Biochemist: The site on this DUF4304 domain-containing protein from Pseudomonadota mixes aromatic rings with acidic and basic side chains. How does a binder cover the greasy parts while accommodating the charges?

Target: MSREGDLMRKALRRHLLPALAHLGFVGKSSKFQRLLPDWQDLLAIQYFRYGGSFILEFGRRERGPLSTSWGPVVPEEKLDVVYISPGERGRLQETEAEARDLFAGFSFEGFGEDFSKYEALAMRVATLLPQVDAWLSQRVKGPNIHAL

Starting minibinder, 79 residues: MISFEELAANVRLLYRVRRAVKREAAKYPNPTREQLVEVARKILRAFGVRATEREVNWLVWFYYMEGDELEEEVLAAGE

In silico complex, binder last:
């Protein structure tokens, strides 16, 4: 894990995780769930394998354990967003106009040691969370929502 | 030939595709974004999957963001 990656994670803990908690998501670092009477909402902070950027990925499913096609039943508390079908997932990313590459992740490349840059990005992403909530509940695609 | 939607509905096949992308990408120690997209296209073609540009980009994120633990679990369960 790079120094920039460590700083980004620290800023997200400080500014994004409280905003997620306000929306009812429970988690510790990168994987979260929100339980409603009929729905389970799953969300993950997904970091690019080669570093330098992240997105949020999320989906909504019916409450209860998941019967898998490959064998085991997965209890509700063990599920995360990767168990939701790709066609039922949404992603929070940069808009097409603001994207720096084909992947449109929130980029912290080149921020270096200036922690205030990581905080500004984390706070900006937190302001986008209403778009996540609208997509999960109503399938409304705000400008930062990418889906198949 | 199958659609990307059909691939995505078959979790075991999806993870076989992911594993193939991972293995092909490993041939590049520091791949460019364009190389990663081309790897994804190559593998989808090899599996007989039709995909739009958006779906190729989704696979790149699927491979390059998700950990290997679920892949191993899904594929091992099918043995």

Structural biologist: We can compare substitutions step by step against the baseline, the best design so far. All the structures and binding outcomes are computed, not measured.

Biochemist: What does E73W do?

Structural biologist: Predicted affinity is lower. Glu73, in the binder's fifth helix, grazes the target's Trp70 and Tyr83, and tryptophan only brushes Trp70. The binder also loses a hydrogen bond and a salt bridge to target Arg49, so the larger ring seems to bring no compensation.

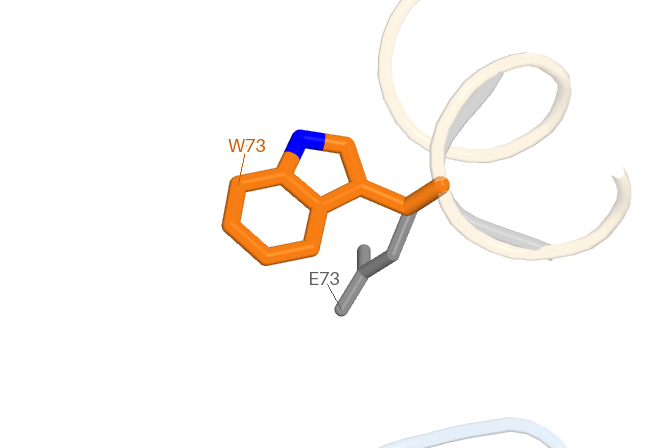
Close-up of E73W, old side chain gray and new orange, with no target residue (otherwise blue) near enough to draw. Here and below, any dashes link polar atoms that lie close in one sampled model; the text follows the consensus of the predictions, so the two can differ.

Biochemist: And A26E, in the second helix?

Structural biologist: It comes out ahead in the prediction and becomes the baseline. Neither side chain keeps a contact with the target, so the effect is probably indirect. The binder resettles, bringing its Ala9 backbone and Asn10 to target Trp70, and its Val11 to target Val82.

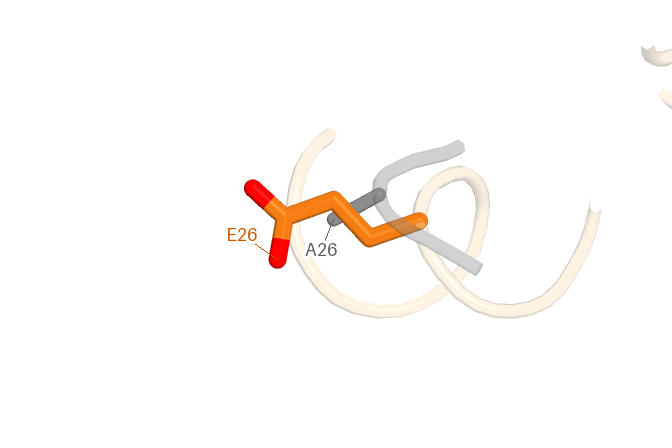
A26E, with no target residue in drawing range.

Biochemist: What about Y63K, in the fourth helix?

Structural biologist: Predicted affinity is about the same, so the baseline stays. Tyrosine touches and hydrogen-bonds to the target's Arg49 and Tyr50, while lysine holds neither. The binder moves, and new contacts, such as its Pro31 with target Tyr50, may compensate.

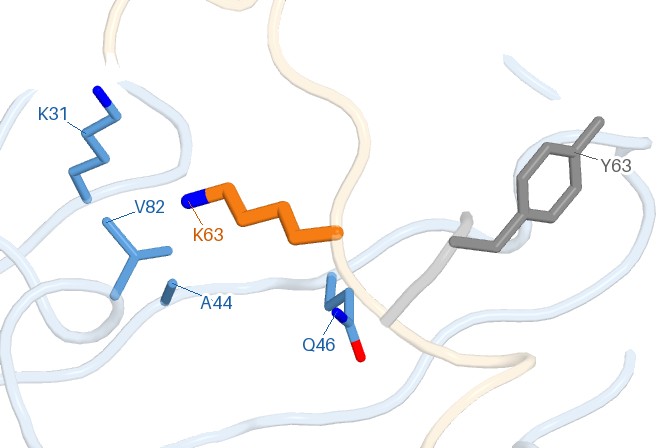
Y63K with target Lys31, Ala44, Gln46 and Val82.

Biochemist: How does E66A fare?

Structural biologist: It is predicted to weaken binding. This loop glutamate forms a salt bridge with target Arg9 and lies against target Tyr47, backbone bonded to backbone. Alanine merely skims target Gln46, suggesting that the acid helps hold the loop in place.

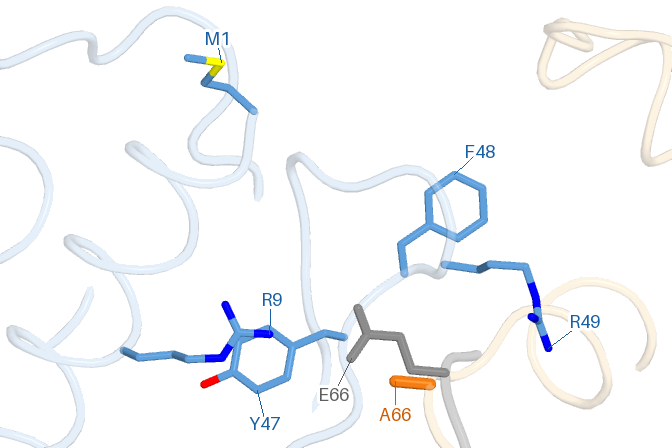
E66A with target Arg9, Tyr47, Phe48 and Arg49.

Biochemist: F62I keeps a hydrophobic side chain. What happens?

Structural biologist: It comes out behind in the prediction. From the fourth helix, the binder's Phe62 reaches target Val82. Isoleucine, perhaps too short, does not, and the binder reorients, losing its Ala9 and Asn10 contacts with target Trp70.

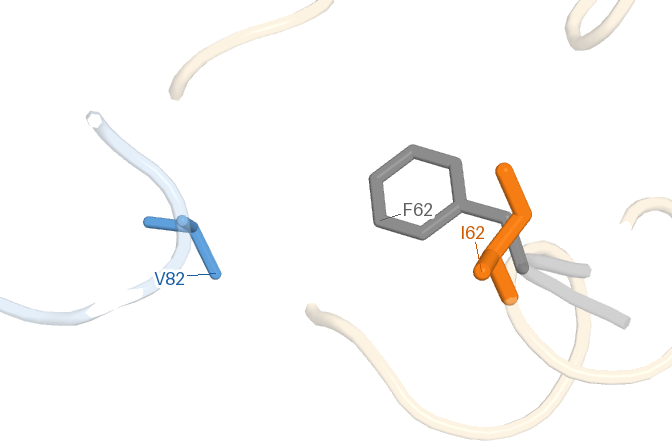
F62I with target Val82.

Biochemist: And N10M?

Structural biologist: This substitution is predicted to impair binding. The loop asparagine rests against target Trp70, whereas methionine finds no lasting partner and the neighboring binder residues lose contacts too. A compact polar residue may suit this turn better.

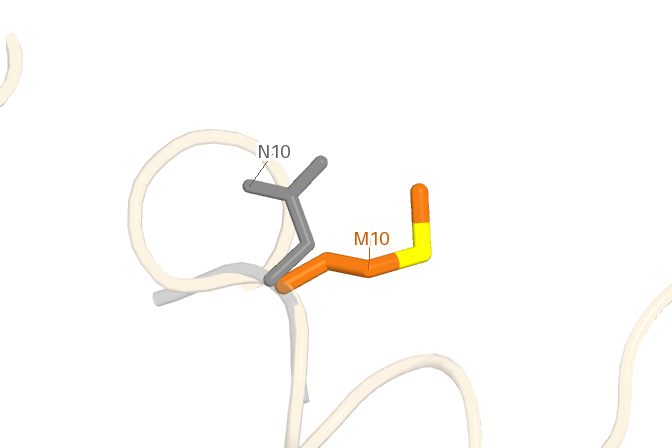
N10M, with no target residue in drawing range.

Biochemist: What does Y64K do to the fourth helix's contacts?

Structural biologist: Binding is predicted to be essentially unchanged. Lysine gives up the tyrosine's contacts with target Tyr50 and Phe103, but lies along Phe48 and keeps the backbone hydrogen bond to Arg49. Its hydrocarbon stem may partly replace the ring.

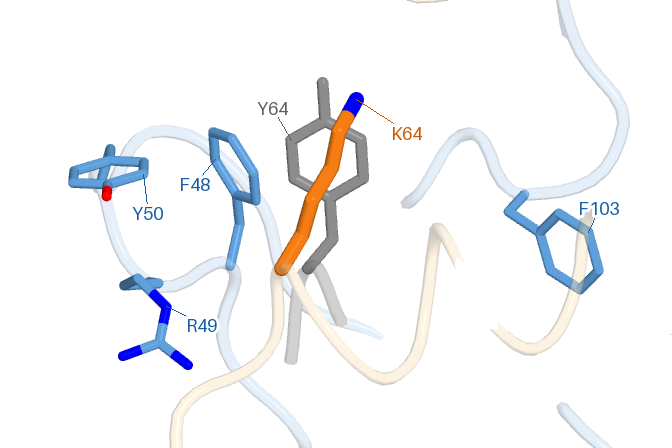
Y64K with target Phe48, Arg49, Tyr50 and Phe103.

Biochemist: And V60I, in the same helix?

Structural biologist: Predicted affinity is lower. Both side chains touch target Phe103, so the local contacts don't explain it. Elsewhere, binder Asp68 loses its salt bridge to target Arg49.

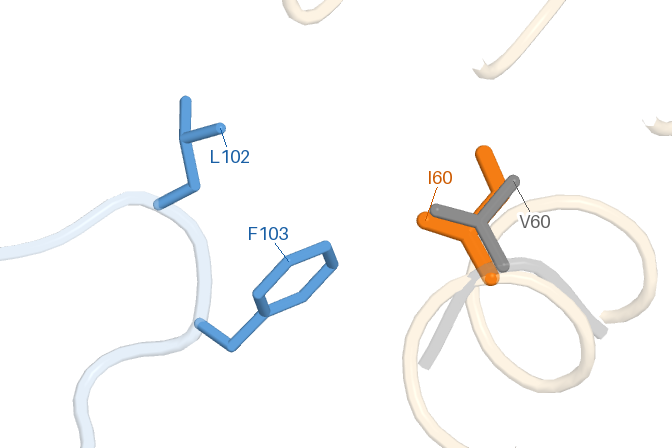
V60I with target Leu102 and Phe103.

Biochemist: What comes of R12F?

Structural biologist: The prediction puts it behind. Arg12, in the binder's second helix, lies against target Trp70 and hydrogen-bonds to its backbone. Phenylalanine has no side-chain donor and only grazes target Ser69, which plausibly explains why nearby binder residues also let go of Trp70.

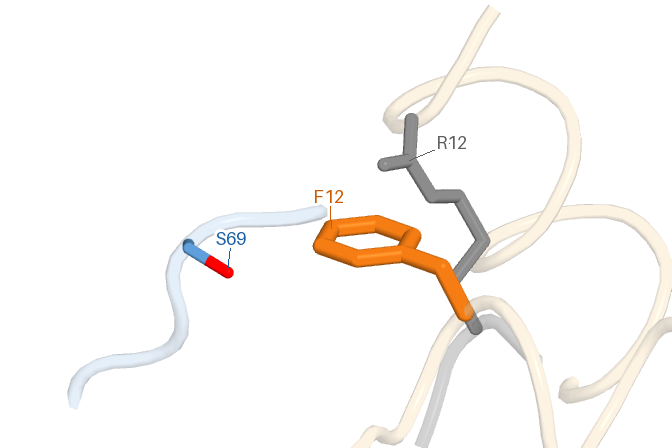
R12F with target Ser69.

Biochemist: How about Y64D?

Structural biologist: Predicted affinity holds roughly level. Aspartate forms a salt bridge with target Arg49 as the binder repositions, but the backbone bond and the contacts with target Tyr50 and Phe103 disappear. The gains and losses appear to cancel.

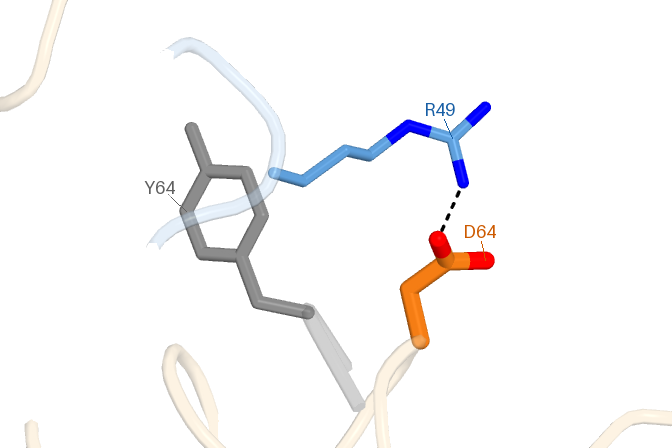
Y64D with target Arg49.

Biochemist: And K22R, in the second helix?

Structural biologist: It is predicted to strengthen binding and is carried forward with A26E. Both residues put a positive charge near target Arg49, but arginine also rests against it. Flat guanidinium groups can stack despite their charge, which may help here. The binder's Tyr64 and Met65 also pick up target Leu102 and Phe103, respectively.

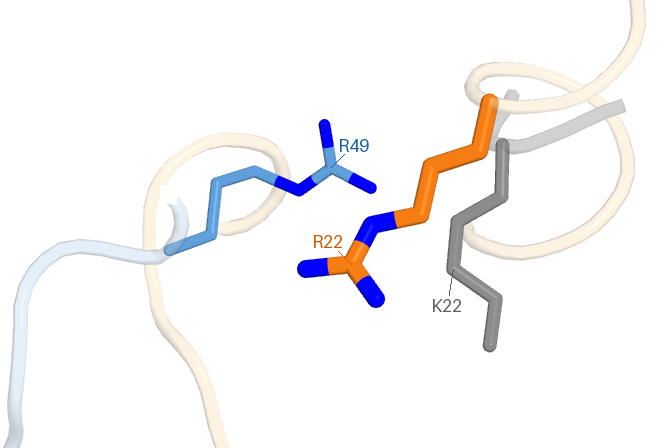
K22R with target Arg49.

Biochemist: What does Y64V do on that baseline?

Structural biologist: The prediction is about even, so tyrosine stays. Valine keeps target Phe48, Phe103 and the backbone bond to Arg49, while dropping Tyr50 and Leu102. With lysine and aspartate also tolerated, the ring seems dispensable.

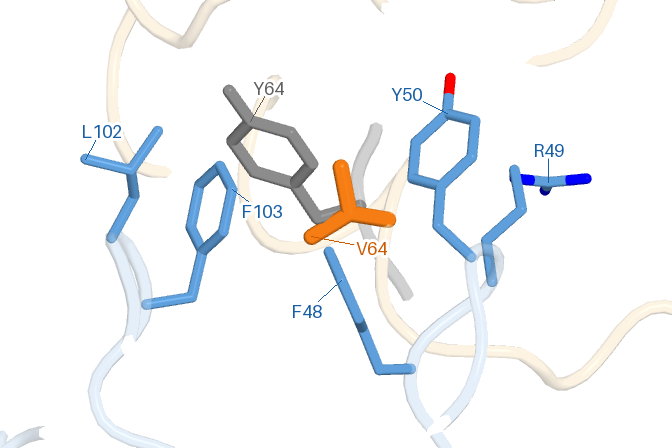
Y64V with target Phe48, Arg49, Tyr50, Leu102 and Phe103.

Biochemist: And L70I, in the fifth helix?

Structural biologist: Predicted affinity is far lower. The binder's leucine sits against target Asp80 and Val82. Isoleucine meets target Trp70, Val82 and Tyr83 instead, and the binder shifts, losing contacts around its first helix. Branching closer to the backbone may fit poorly here.

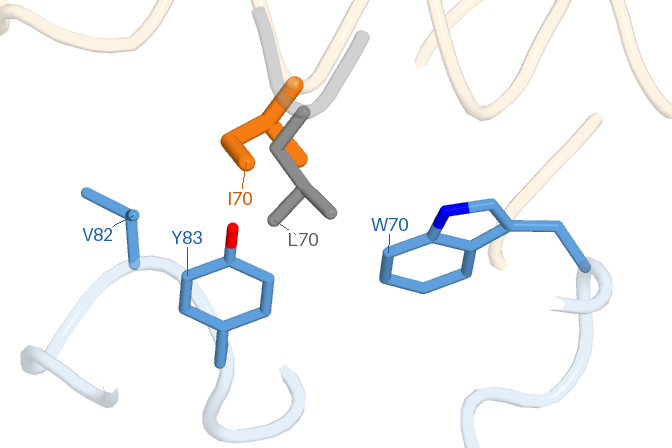
L70I with target Trp70, Val82 and Tyr83.

Biochemist: What about L70W?

Structural biologist: It comes out far behind in the prediction. The new ring touches target Tyr83 in place of Asp80 and Val82, and again the binder's Ala9 and Asn10 leave target Trp70. Since both replacements are hydrophobic, leucine's shape probably matters.

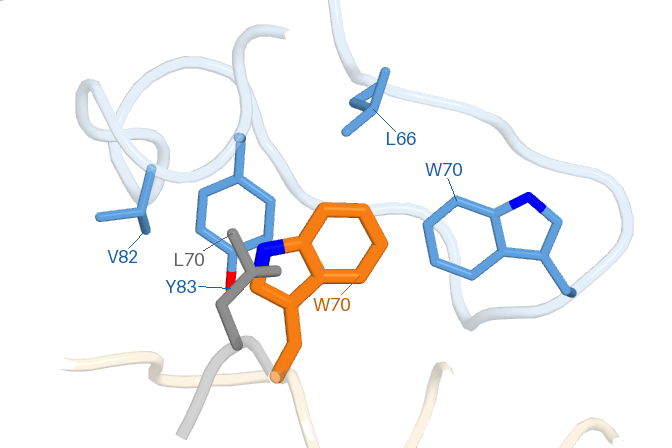
L70W with target Leu66, Trp70, Val82 and Tyr83.

Biochemist: How does N57Q, in the fourth helix, fare?

Structural biologist: It is predicted to improve binding and joins the baseline. Neither amide has a lasting target contact, so any benefit looks indirect. Binder Arg33 gains a hydrogen bond to the backbone of target Leu102, and binder Asp68 pairs with target Lys31, though it also nears the like-charged Asp80.

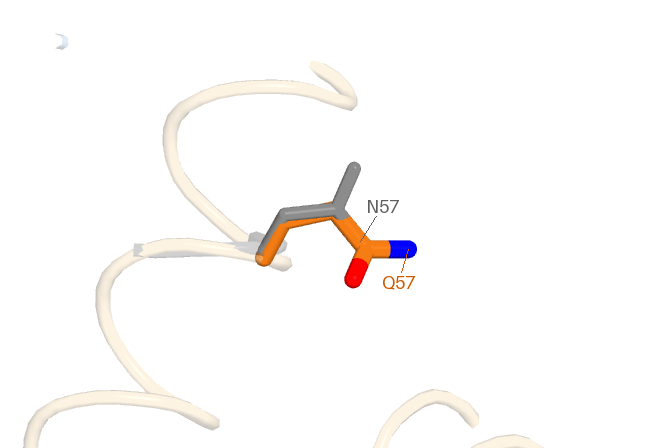
N57Q, with no target residue in drawing range.

Biochemist: And V74L?

Structural biologist: Predicted binding hardly changes, and valine stays. Either side chain reaches from the fifth helix to target Trp70, so the extra carbon seems to add little.

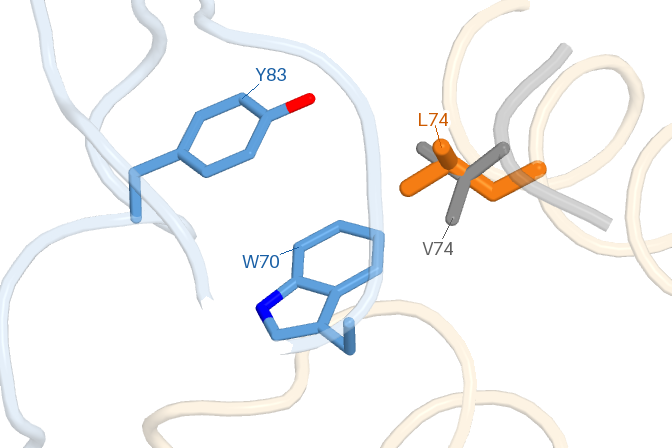
V74L with target Trp70 and Tyr83.

Biochemist: What does M65N do?

Structural biologist: It is predicted to weaken binding greatly. The loop methionine lies against target Gln46, while the shorter, polar asparagine meets Arg49 instead. The binder is displaced, and its Asn10 and Arg12 lose contacts with target Trp70. Methionine's flexible, nonpolar reach may help seat the whole binder.

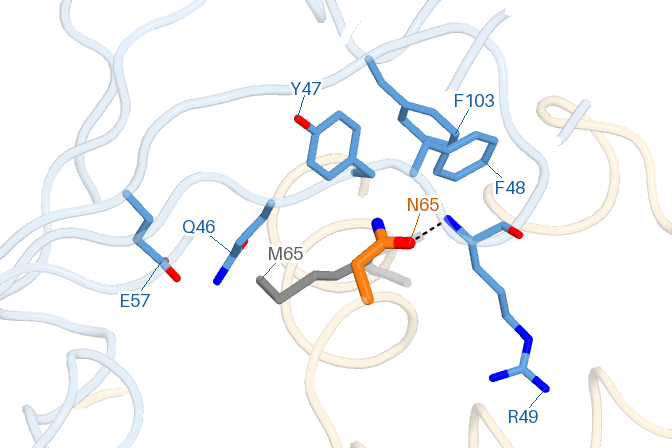
M65N with target Gln46, Tyr47, Phe48 and Arg49.

Biochemist: Which design is best overall?

Structural biologist: K22R+A26E+N57Q, which comes out far ahead of the start in the prediction, with a confidently modelled interface.

Final design: MISFEELAANVRLLYRVRRAVRREAEKYPNPTREQLVEVARKILRAFGVRATEREVQWLVWFYYMEGDELEEEVLAAGE

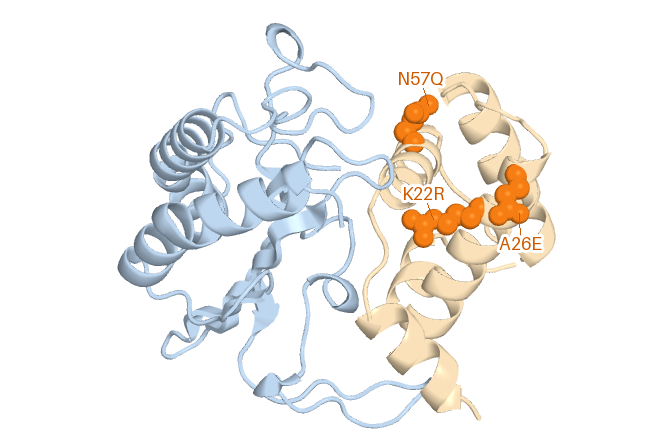
The final complex, target pale blue and binder pale orange, with the substituted side chains as orange spheres.

Biochemist: So what does this target want from a binder?

Structural biologist: The predictions favor covering target Trp70 and Val82 with the binder's residues 9 to 12, with a compact polar side chain at 10 and a hydrogen-bonding arginine at 12. They also favor methionine at binder position 65, an acid at 66 facing target Arg9, leucine at 70 and arginine at 22 beside target Arg49. Glu26 and Gln57 on the binder seem to help indirectly. Its Trp58 lies against target Pro86 and Trp61 against target Phe103, though neither is varied here.

Binder positions 63, 64 and 74 tolerate the replacements tried. The predictions argue against aromatic substitutions at 12, 70 and 73, isoleucine at 60, 62 or 70, and shortening 65 or 66. Above all, they favor preserving the hold on target Trp70, which loosens in most of the steps predicted to weaken binding.